Interviewer: The target is a 4Fe-4S dicluster domain-containing protein from Thermoprotei: MGTAVKSASIEVSAESKVLVHDNSKCTACTTCMIACSMKHFGVADYEKSFIKIIFNPVVKAFEAAYCHHCDEPYCLNICPVDAIYKDKLSDGTVIVRISTLKCIGCGSCRLACPMSIPHEDPVMRVAVKCDLCDGDPECVKACPTQALRFVPRSEALNFLKKVYGW

The starting design is a 72-residue minibinder: AYIIIFLLYFTRFFIYIIRKTKNEKIRRRLRRILLYIIYYYTYRIRRRYRRNRRIILILVYIWLIVHYNTQA

Computed backbone of the complex, before any changes:
Amino acid sequence: MGTAVKSASIEVSAESKVLVHDNSKCTACTTCMIACSMKHFGVADYEKSFIKIIFNPVVKAFEAAYCHHCDEPYCLNICPVDAIYKDKLSDGTVIVRISTLKCIGCGSCRLACPMSIPHEDPVMRVAVKCDLCDGDPECVKACPTQALRFVPRSEALNFLKKVYGW
Amino acid sequence: AYIIIFLLYFTRFFIYIIRKTKNEKIRRRLRRILLYIIYYYTYRIRRRYRRNRRIILILVYIWLIVHYNTQA
């Protein structure tokens, strides 16, 4: 038999990497959004990017909205056809993926996510979301001020406490 | 406004409880409960104030604060 069980139950360790964003370094150049859309869709289109640069009027700063690849993902738990699953990369990073073959396009994952990160691909009519570029995020490489970083979850908390007071 | 202040105090207390719990299964269950409670109140507030981006952003931040502060 194949050796891998489809793995809703994969435990996410503190060494699993996630994206973080420092709004004090962000220039709102949107190069990260273009890099994301070029990598995943082959076109420069802000609407197709999985990472979004948004203006936060409370602090008058630009911030990034991105998938946090949750350890207990609401999107995975709500999916009626089990199209959403955890995948462990070779460096130990766990990502939450959507199988386009199984997805029926119901949109439940977007409604269940507190940040509404999954969105519909208008051509294929299936849910799509960030996959961290399989451990080599193009958005991080594209950021000229290094406002975006790809760090272990343990360091992400320290970063977010330092930058935002979380 | 008062519900957001309540959520802030409630989450700080509940985060403290979760961090003091040594049994990993109980800790995960308490974390799940807290995140669900915050999501539920966020949903109710979002329906009421759906045009107010500031309130929605604050609620997302509260959820993320709990998510990162209670992770294993």

Where do they meet?

Designer: Binder helix 2 sets arginines against the target's acidic E11, D71 and E72. Helix 3 lays mostly nonpolar and aromatic side chains across target loops that include P57, H68, M115 and W166. All structures and binding changes here come from a prediction model, with nothing measured at the bench.

Interviewer: The starting design is our reference until a mutant beats it. What does the swap L57H do?

Designer: This helix 3 leucine rests against target N56 and P57. The predicted effect is positive, and the mutant becomes the reference. Histidine keeps those neighbours and reaches target I54, while binder R46 gains a hydrogen bond to the backbone of target L111. A polar ring may suit this partly polar patch better.

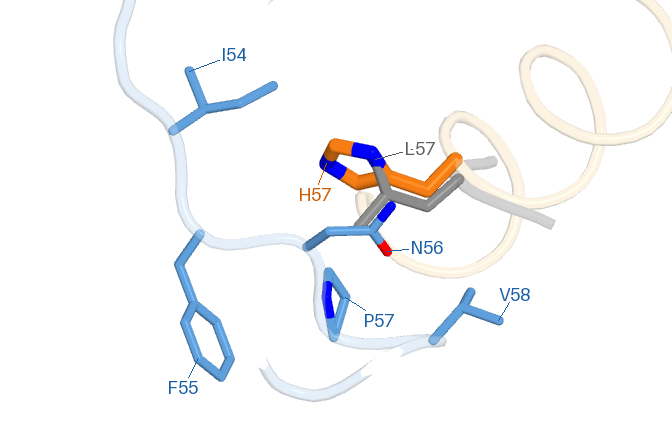
L57H beside target I54, N56 and P57, with the old side chain gray, the new one orange and target residues blue. Throughout, dashed lines are the polar contacts of just the one model drawn; only those that persist from model to model count as bonds in the text.

Interviewer: What about R32Q with R46L, in helix 2?

Designer: Binder R32 forms a salt bridge with target E72, and R46 hydrogen-bonds to the target backbone at L111 and C113. The predicted effect is strongly negative, and the binder can no longer be placed reliably. Glutamine lacks the charge and leucine's side chain cannot donate hydrogen bonds, so either loss could be responsible.

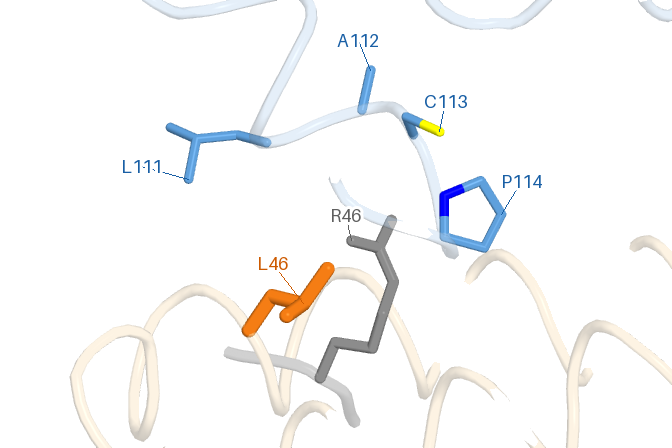
R46L with target L111, A112, C113 and P114.

Interviewer: And R28F, on the same helix?

Designer: That arginine pairs with target E11. Here the predicted effect is negative. Phenylalanine only grazes target E72, and binder L35 and W63 lose touch with target E72 and H68, respectively. An uncharged ring is probably a poor partner for these acidic loops.

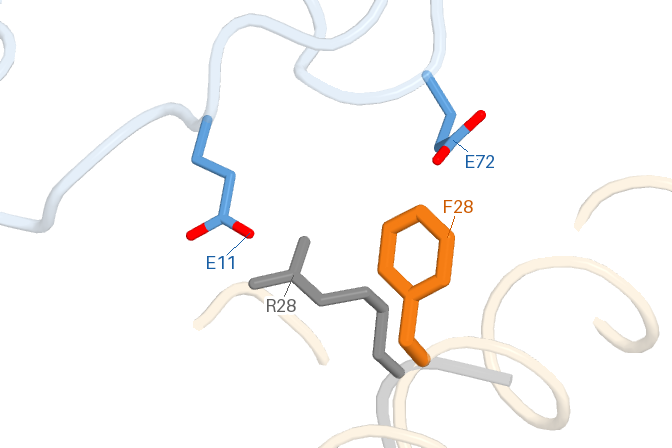
R28F with target E11 and E72.

Interviewer: How does I38K fare?

Designer: This helix 2 isoleucine has no consistent contact with the target. The swap has a large negative predicted effect, leaving the binding arrangement uncertain. The contacts don't explain it, though a charge here might disturb the binder's own packing.

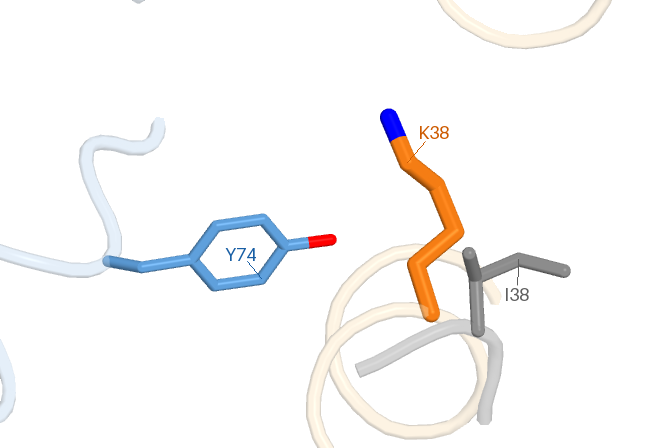
I38K laid onto the reference pose, near target Y74.

Interviewer: What happens with R19W and H67D together?

Designer: Binder R19, in helix 1, lies near the like charge of target K161. Binder H67, in helix 3, touches target C70 and hydrogen-bonds to target R153. The predicted effect is sharply negative, with no dependable placement. Aspartate might be repelled by target D71 and E72, or tryptophan might be too bulky; the pair doesn't separate these possibilities.

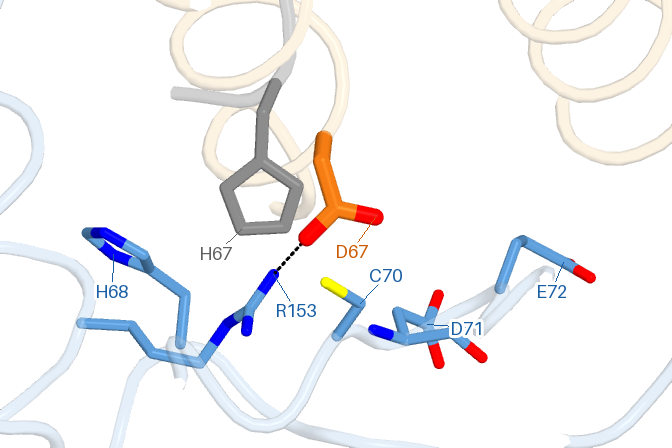
H67D among target C70, D71, E72 and R153.

Interviewer: What about Y68V?

Designer: This helix 3 tyrosine hydrogen-bonds to target H68 and nestles among target A156, L160 and W166. Valine's predicted effect is strongly negative. The model settles on no clear complex, plausibly because a short side chain can neither fill that space nor supply the hydroxyl.

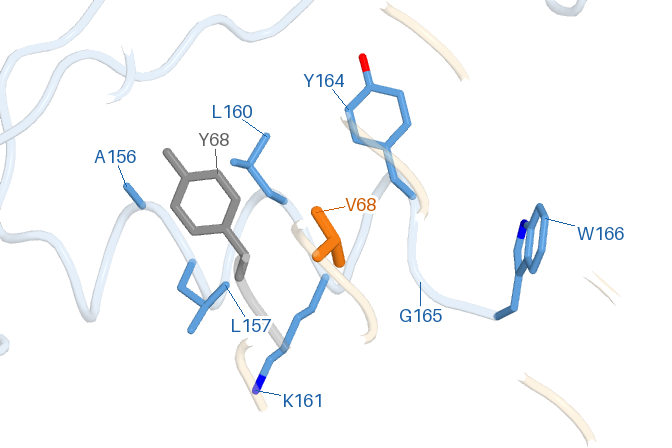
Y68V with target A156, L160 and W166.

Interviewer: And H57A?

Designer: The reference's histidine lies against target I54, N56 and P57. The predicted effect is negative, so histidine stays. The mutant's placement is uncertain, but alanine is probably too small to cover this patch.

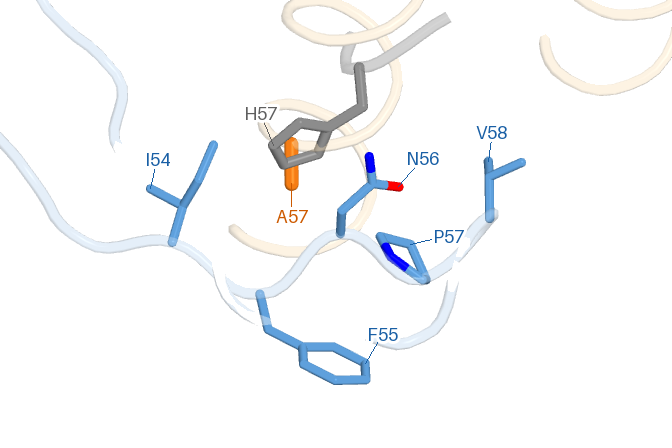
H57A beside target I54, N56 and P57.

Interviewer: What does R31Q do in helix 2?

Designer: Binder R31 makes a salt bridge with target D71, while sitting near the target's positive R153. The swap comes out negative in the prediction. Glutamine finds no lasting partner, binder R28 loses target E11, and binder L35 loses its backbone hydrogen bond to target Y74. New contacts through binder R19 and Y39 apparently don't compensate, suggesting that the salt bridge outweighs the nearby repulsion in this pose.

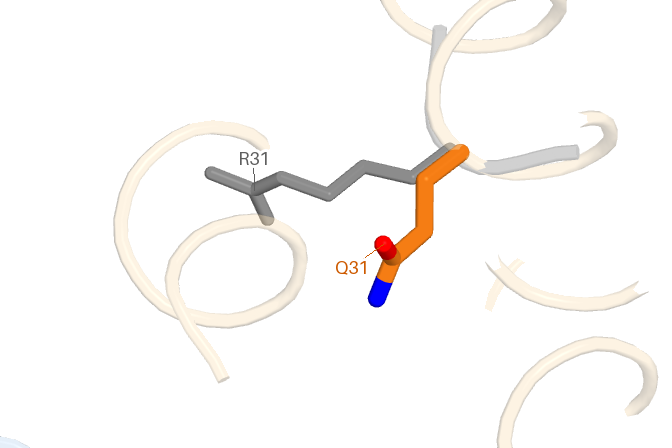
R31Q with the old binder laid onto the new pose, and no target residue near enough to draw.

Interviewer: How about Y61V with I65V?

Designer: On helix 3, Y61 touches target Y164 and I65 touches target W166. The predicted effect is about neutral, and the reference stands. Binder V61 has no regular partner, V65 still meets target W166, and binder H57 rearranges to hydrogen-bond with target N56. Smaller side chains seem tolerable here, perhaps helped by that adjustment.

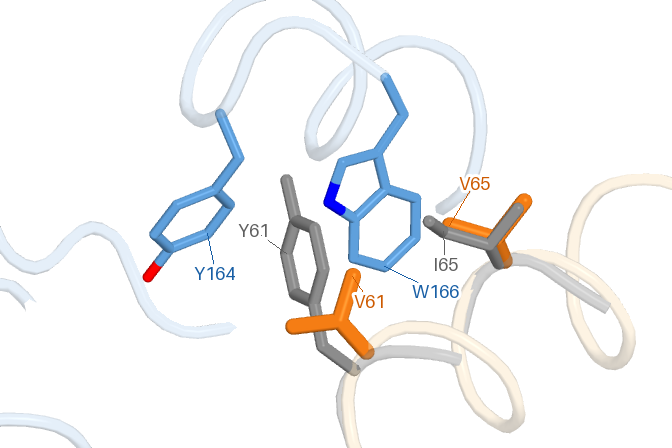
Y61V and I65V with target Y164 and W166.

Interviewer: And I38L with L64K?

Designer: Binder I38 has no regular target partner, while L64, in helix 3, sits against target H68 and W166. Together the swaps have a positive predicted effect, and both enter the reference. Binder L38 still makes no consistent contact. Binder K64 keeps target H68, forms a salt bridge with target E63 and hydrogen-bonds to the backbone of target A64.

The binder also shifts: its L8 reaches target V58, and its R19 and Y39 bond to the target backbone, while its R28 and R31 lose their salt bridges. Lysine's polar contacts could explain the gain, but neither swap is isolated.

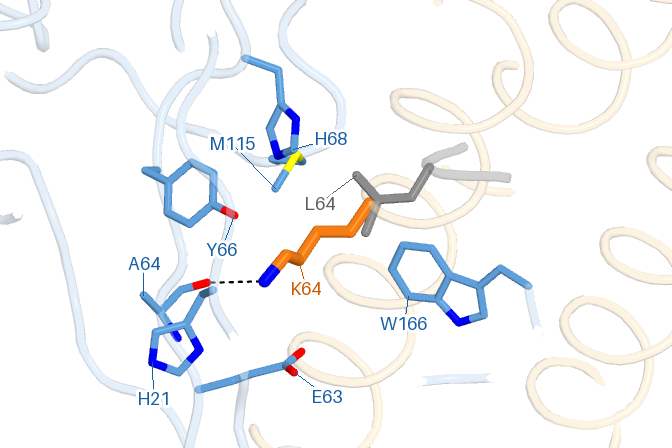
L64K with target E63, A64, H68 and W166.

Interviewer: What does Y68R do on this reference?

Designer: The binder's tyrosine now hydrogen-bonds to target Y66 and the backbone of target L19, surrounded by target V20, H68, A156, L160 and W166. The predicted effect is heavily negative, and no trustworthy pose emerges. This largely nonpolar pocket probably suits a ring better than a flexible, charged chain.

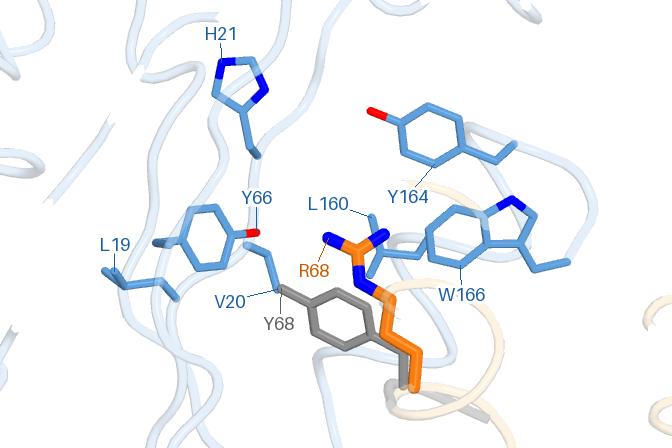
Y68R laid onto the reference pose, with target L19, V20, Y66, L160 and W166.

Interviewer: What about W63V with H67N?

Designer: In helix 3, W63 spans target Y74, P114 and M115, and H67 touches target H68. The prediction shows a large negative effect, with the binder's position unresolved. Losing tryptophan's broad surface is a plausible cause, although the histidine swap may contribute.

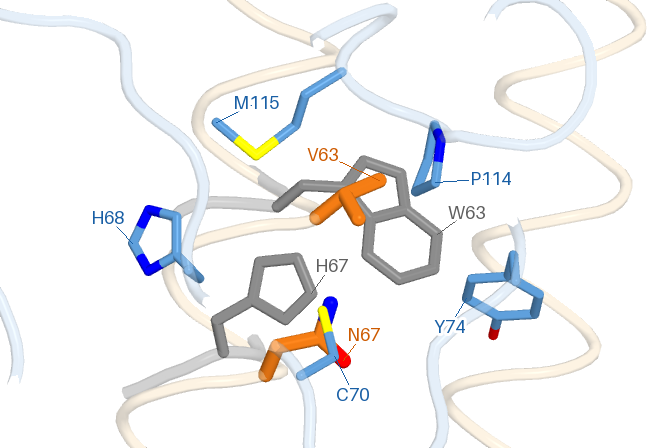
W63V and H67N laid onto the reference pose, with target H68, Y74, P114 and M115.

Interviewer: And K64I with I65Y?

Designer: Binder K64 engages target E63, A64 and H68, and binder I65 leans on target W166. The predicted effect is strongly negative. Both new side chains touch target W166, and isoleucine also meets target M115. The pose shifts, restoring the salt bridges of binder R28 and R31 but dropping the contacts recently gained by binder L8, R19 and Y39. The cost may lie in losing lysine's polar bonds or in accommodating tyrosine's ring.

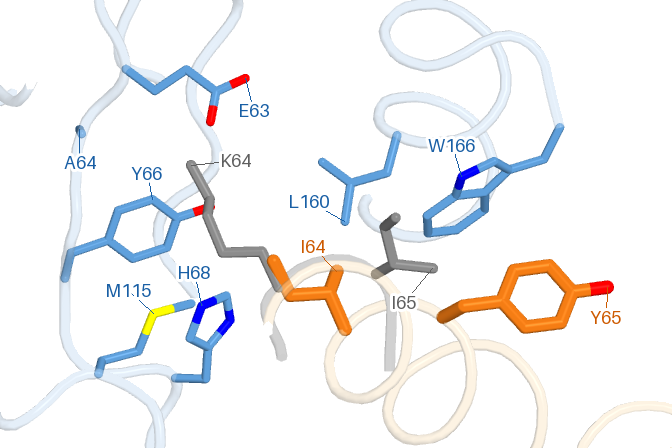
K64I and I65Y with target E63, H68, M115 and W166.

Interviewer: How do R19E and Y61F fare?

Designer: Binder R19 sits near target K161 and hydrogen-bonds to the backbone of target W166. Binder Y61 also bonds to that tryptophan and touches target N56 and V58. For this pair, the predicted effect is negative. Glutamate forms a salt bridge with target K161, and phenylalanine contacts target N56, V58 and Y164. However, the hydrogen bonds to target W166 disappear, as does its contact with binder Y68, and those losses may outweigh the new charge pair.

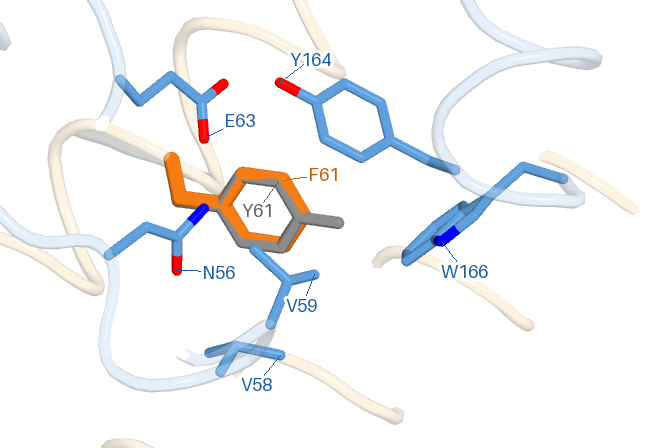
Y61F with target N56, V58, Y164 and W166.

Interviewer: What about I65R alone?

Designer: The isoleucine rests against target W166. The predicted effect is positive, making this mutant the reference. Arginine keeps that contact as the pose shifts, with binder R28 and R31 regaining their salt bridges and binder L8, R19 and Y39 giving up their added contacts. The K64I and I65Y mutant makes that same trade, so it cannot alone explain the gain. Arginine's flat, positive group may interact well with the tryptophan ring.

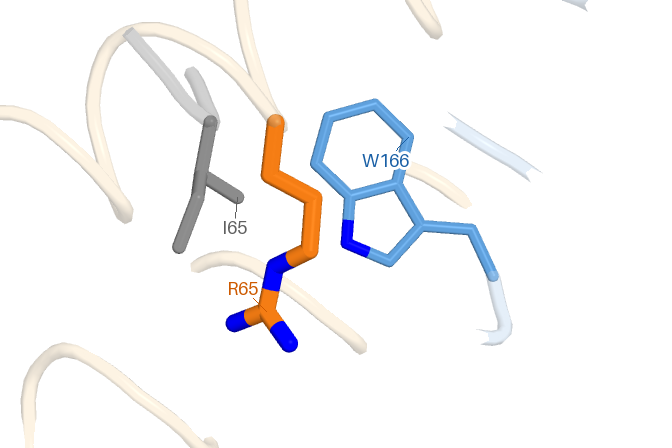
I65R beside target W166.

Interviewer: What happens with R46Q and H57R?

Designer: Binder R46 bonds to the target backbone at L111 and C113, and binder H57 contacts target N56 and P57. The predicted effect is negative by a wide margin. Glutamine bonds to the backbone of target P114 instead, and arginine touches target I54. Binder R32, L35 and R54 also lose contacts. Glutamine may be too short to reach the old partners, or arginine may fit the loop poorly.

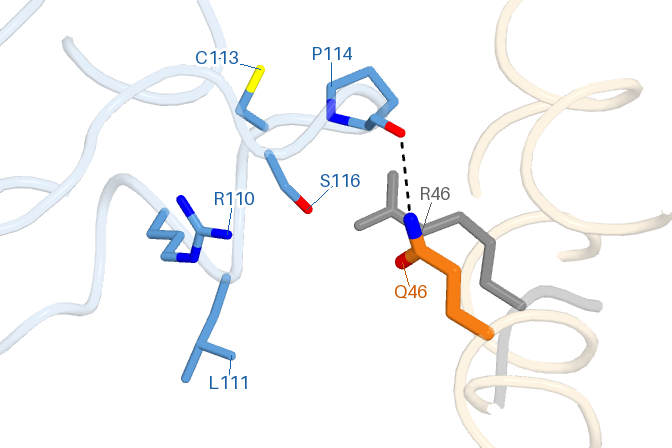
R46Q with target L111, C113 and P114.

Interviewer: And Y68R, now that the reference carries R65?

Designer: In this pose the binder's tyrosine hydrogen-bonds to target H68 and touches target L160. Again the predicted effect is strongly negative, with no reliable placement. The preference for tyrosine seems to hold in either pose.

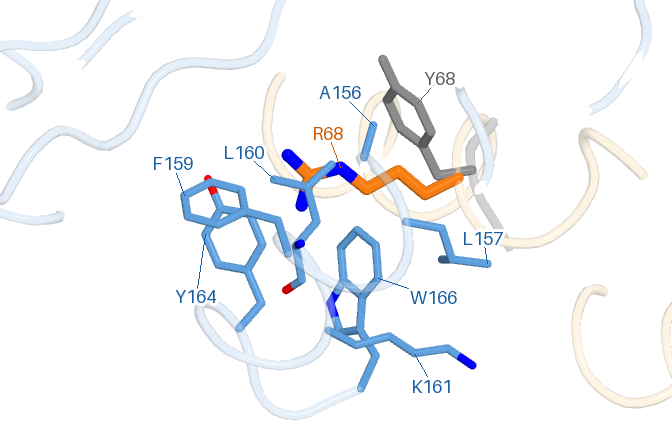
Y68R laid onto the reference pose, with target A156, L160 and W166.

Interviewer: Which design comes out best overall?

Designer: The one carrying L57H, I38L, L64K and I65R: AYIIIFLLYFTRFFIYIIRKTKNEKIRRRLRRILLYILYYYTYRIRRRYRRNRRIIHILVYIWKRVHYNTQA

Its predicted binding is far better than the start's, and its interface is modelled with confidence. Binder K64 no longer shows a consistent target contact, so its salt bridge seems to belong to the earlier pose.

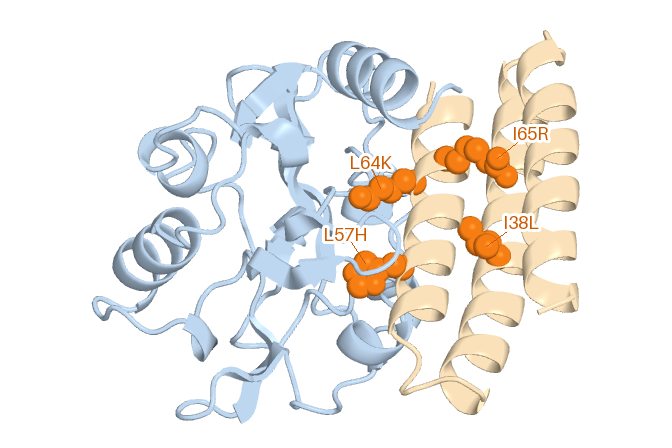
The final complex, with the target pale blue, the binder pale orange and side chains that differ from the start as orange spheres.

Interviewer: What does this target want from a binder?

Designer: On helix 2, the predictions favor arginines at 28, 31 and 32 facing the target's acidic loops, and at 46 reaching its backbone. On helix 3, they favor histidine at 57, arginine at 65 against target W166, and tyrosine at 68 by target H68 and L160. They also favor keeping binder W63, K64 and H67, although the evidence for these, as for R32 and R46, comes only from paired swaps. Binder position 61 appears more forgiving.

The predictions argue against shrinking binder residue 57 or 68, putting a positive charge at 38 or 68, and neutralizing the helix 2 arginines that face the target. They favor a nonpolar side chain at 38 even though it has no consistent target contact.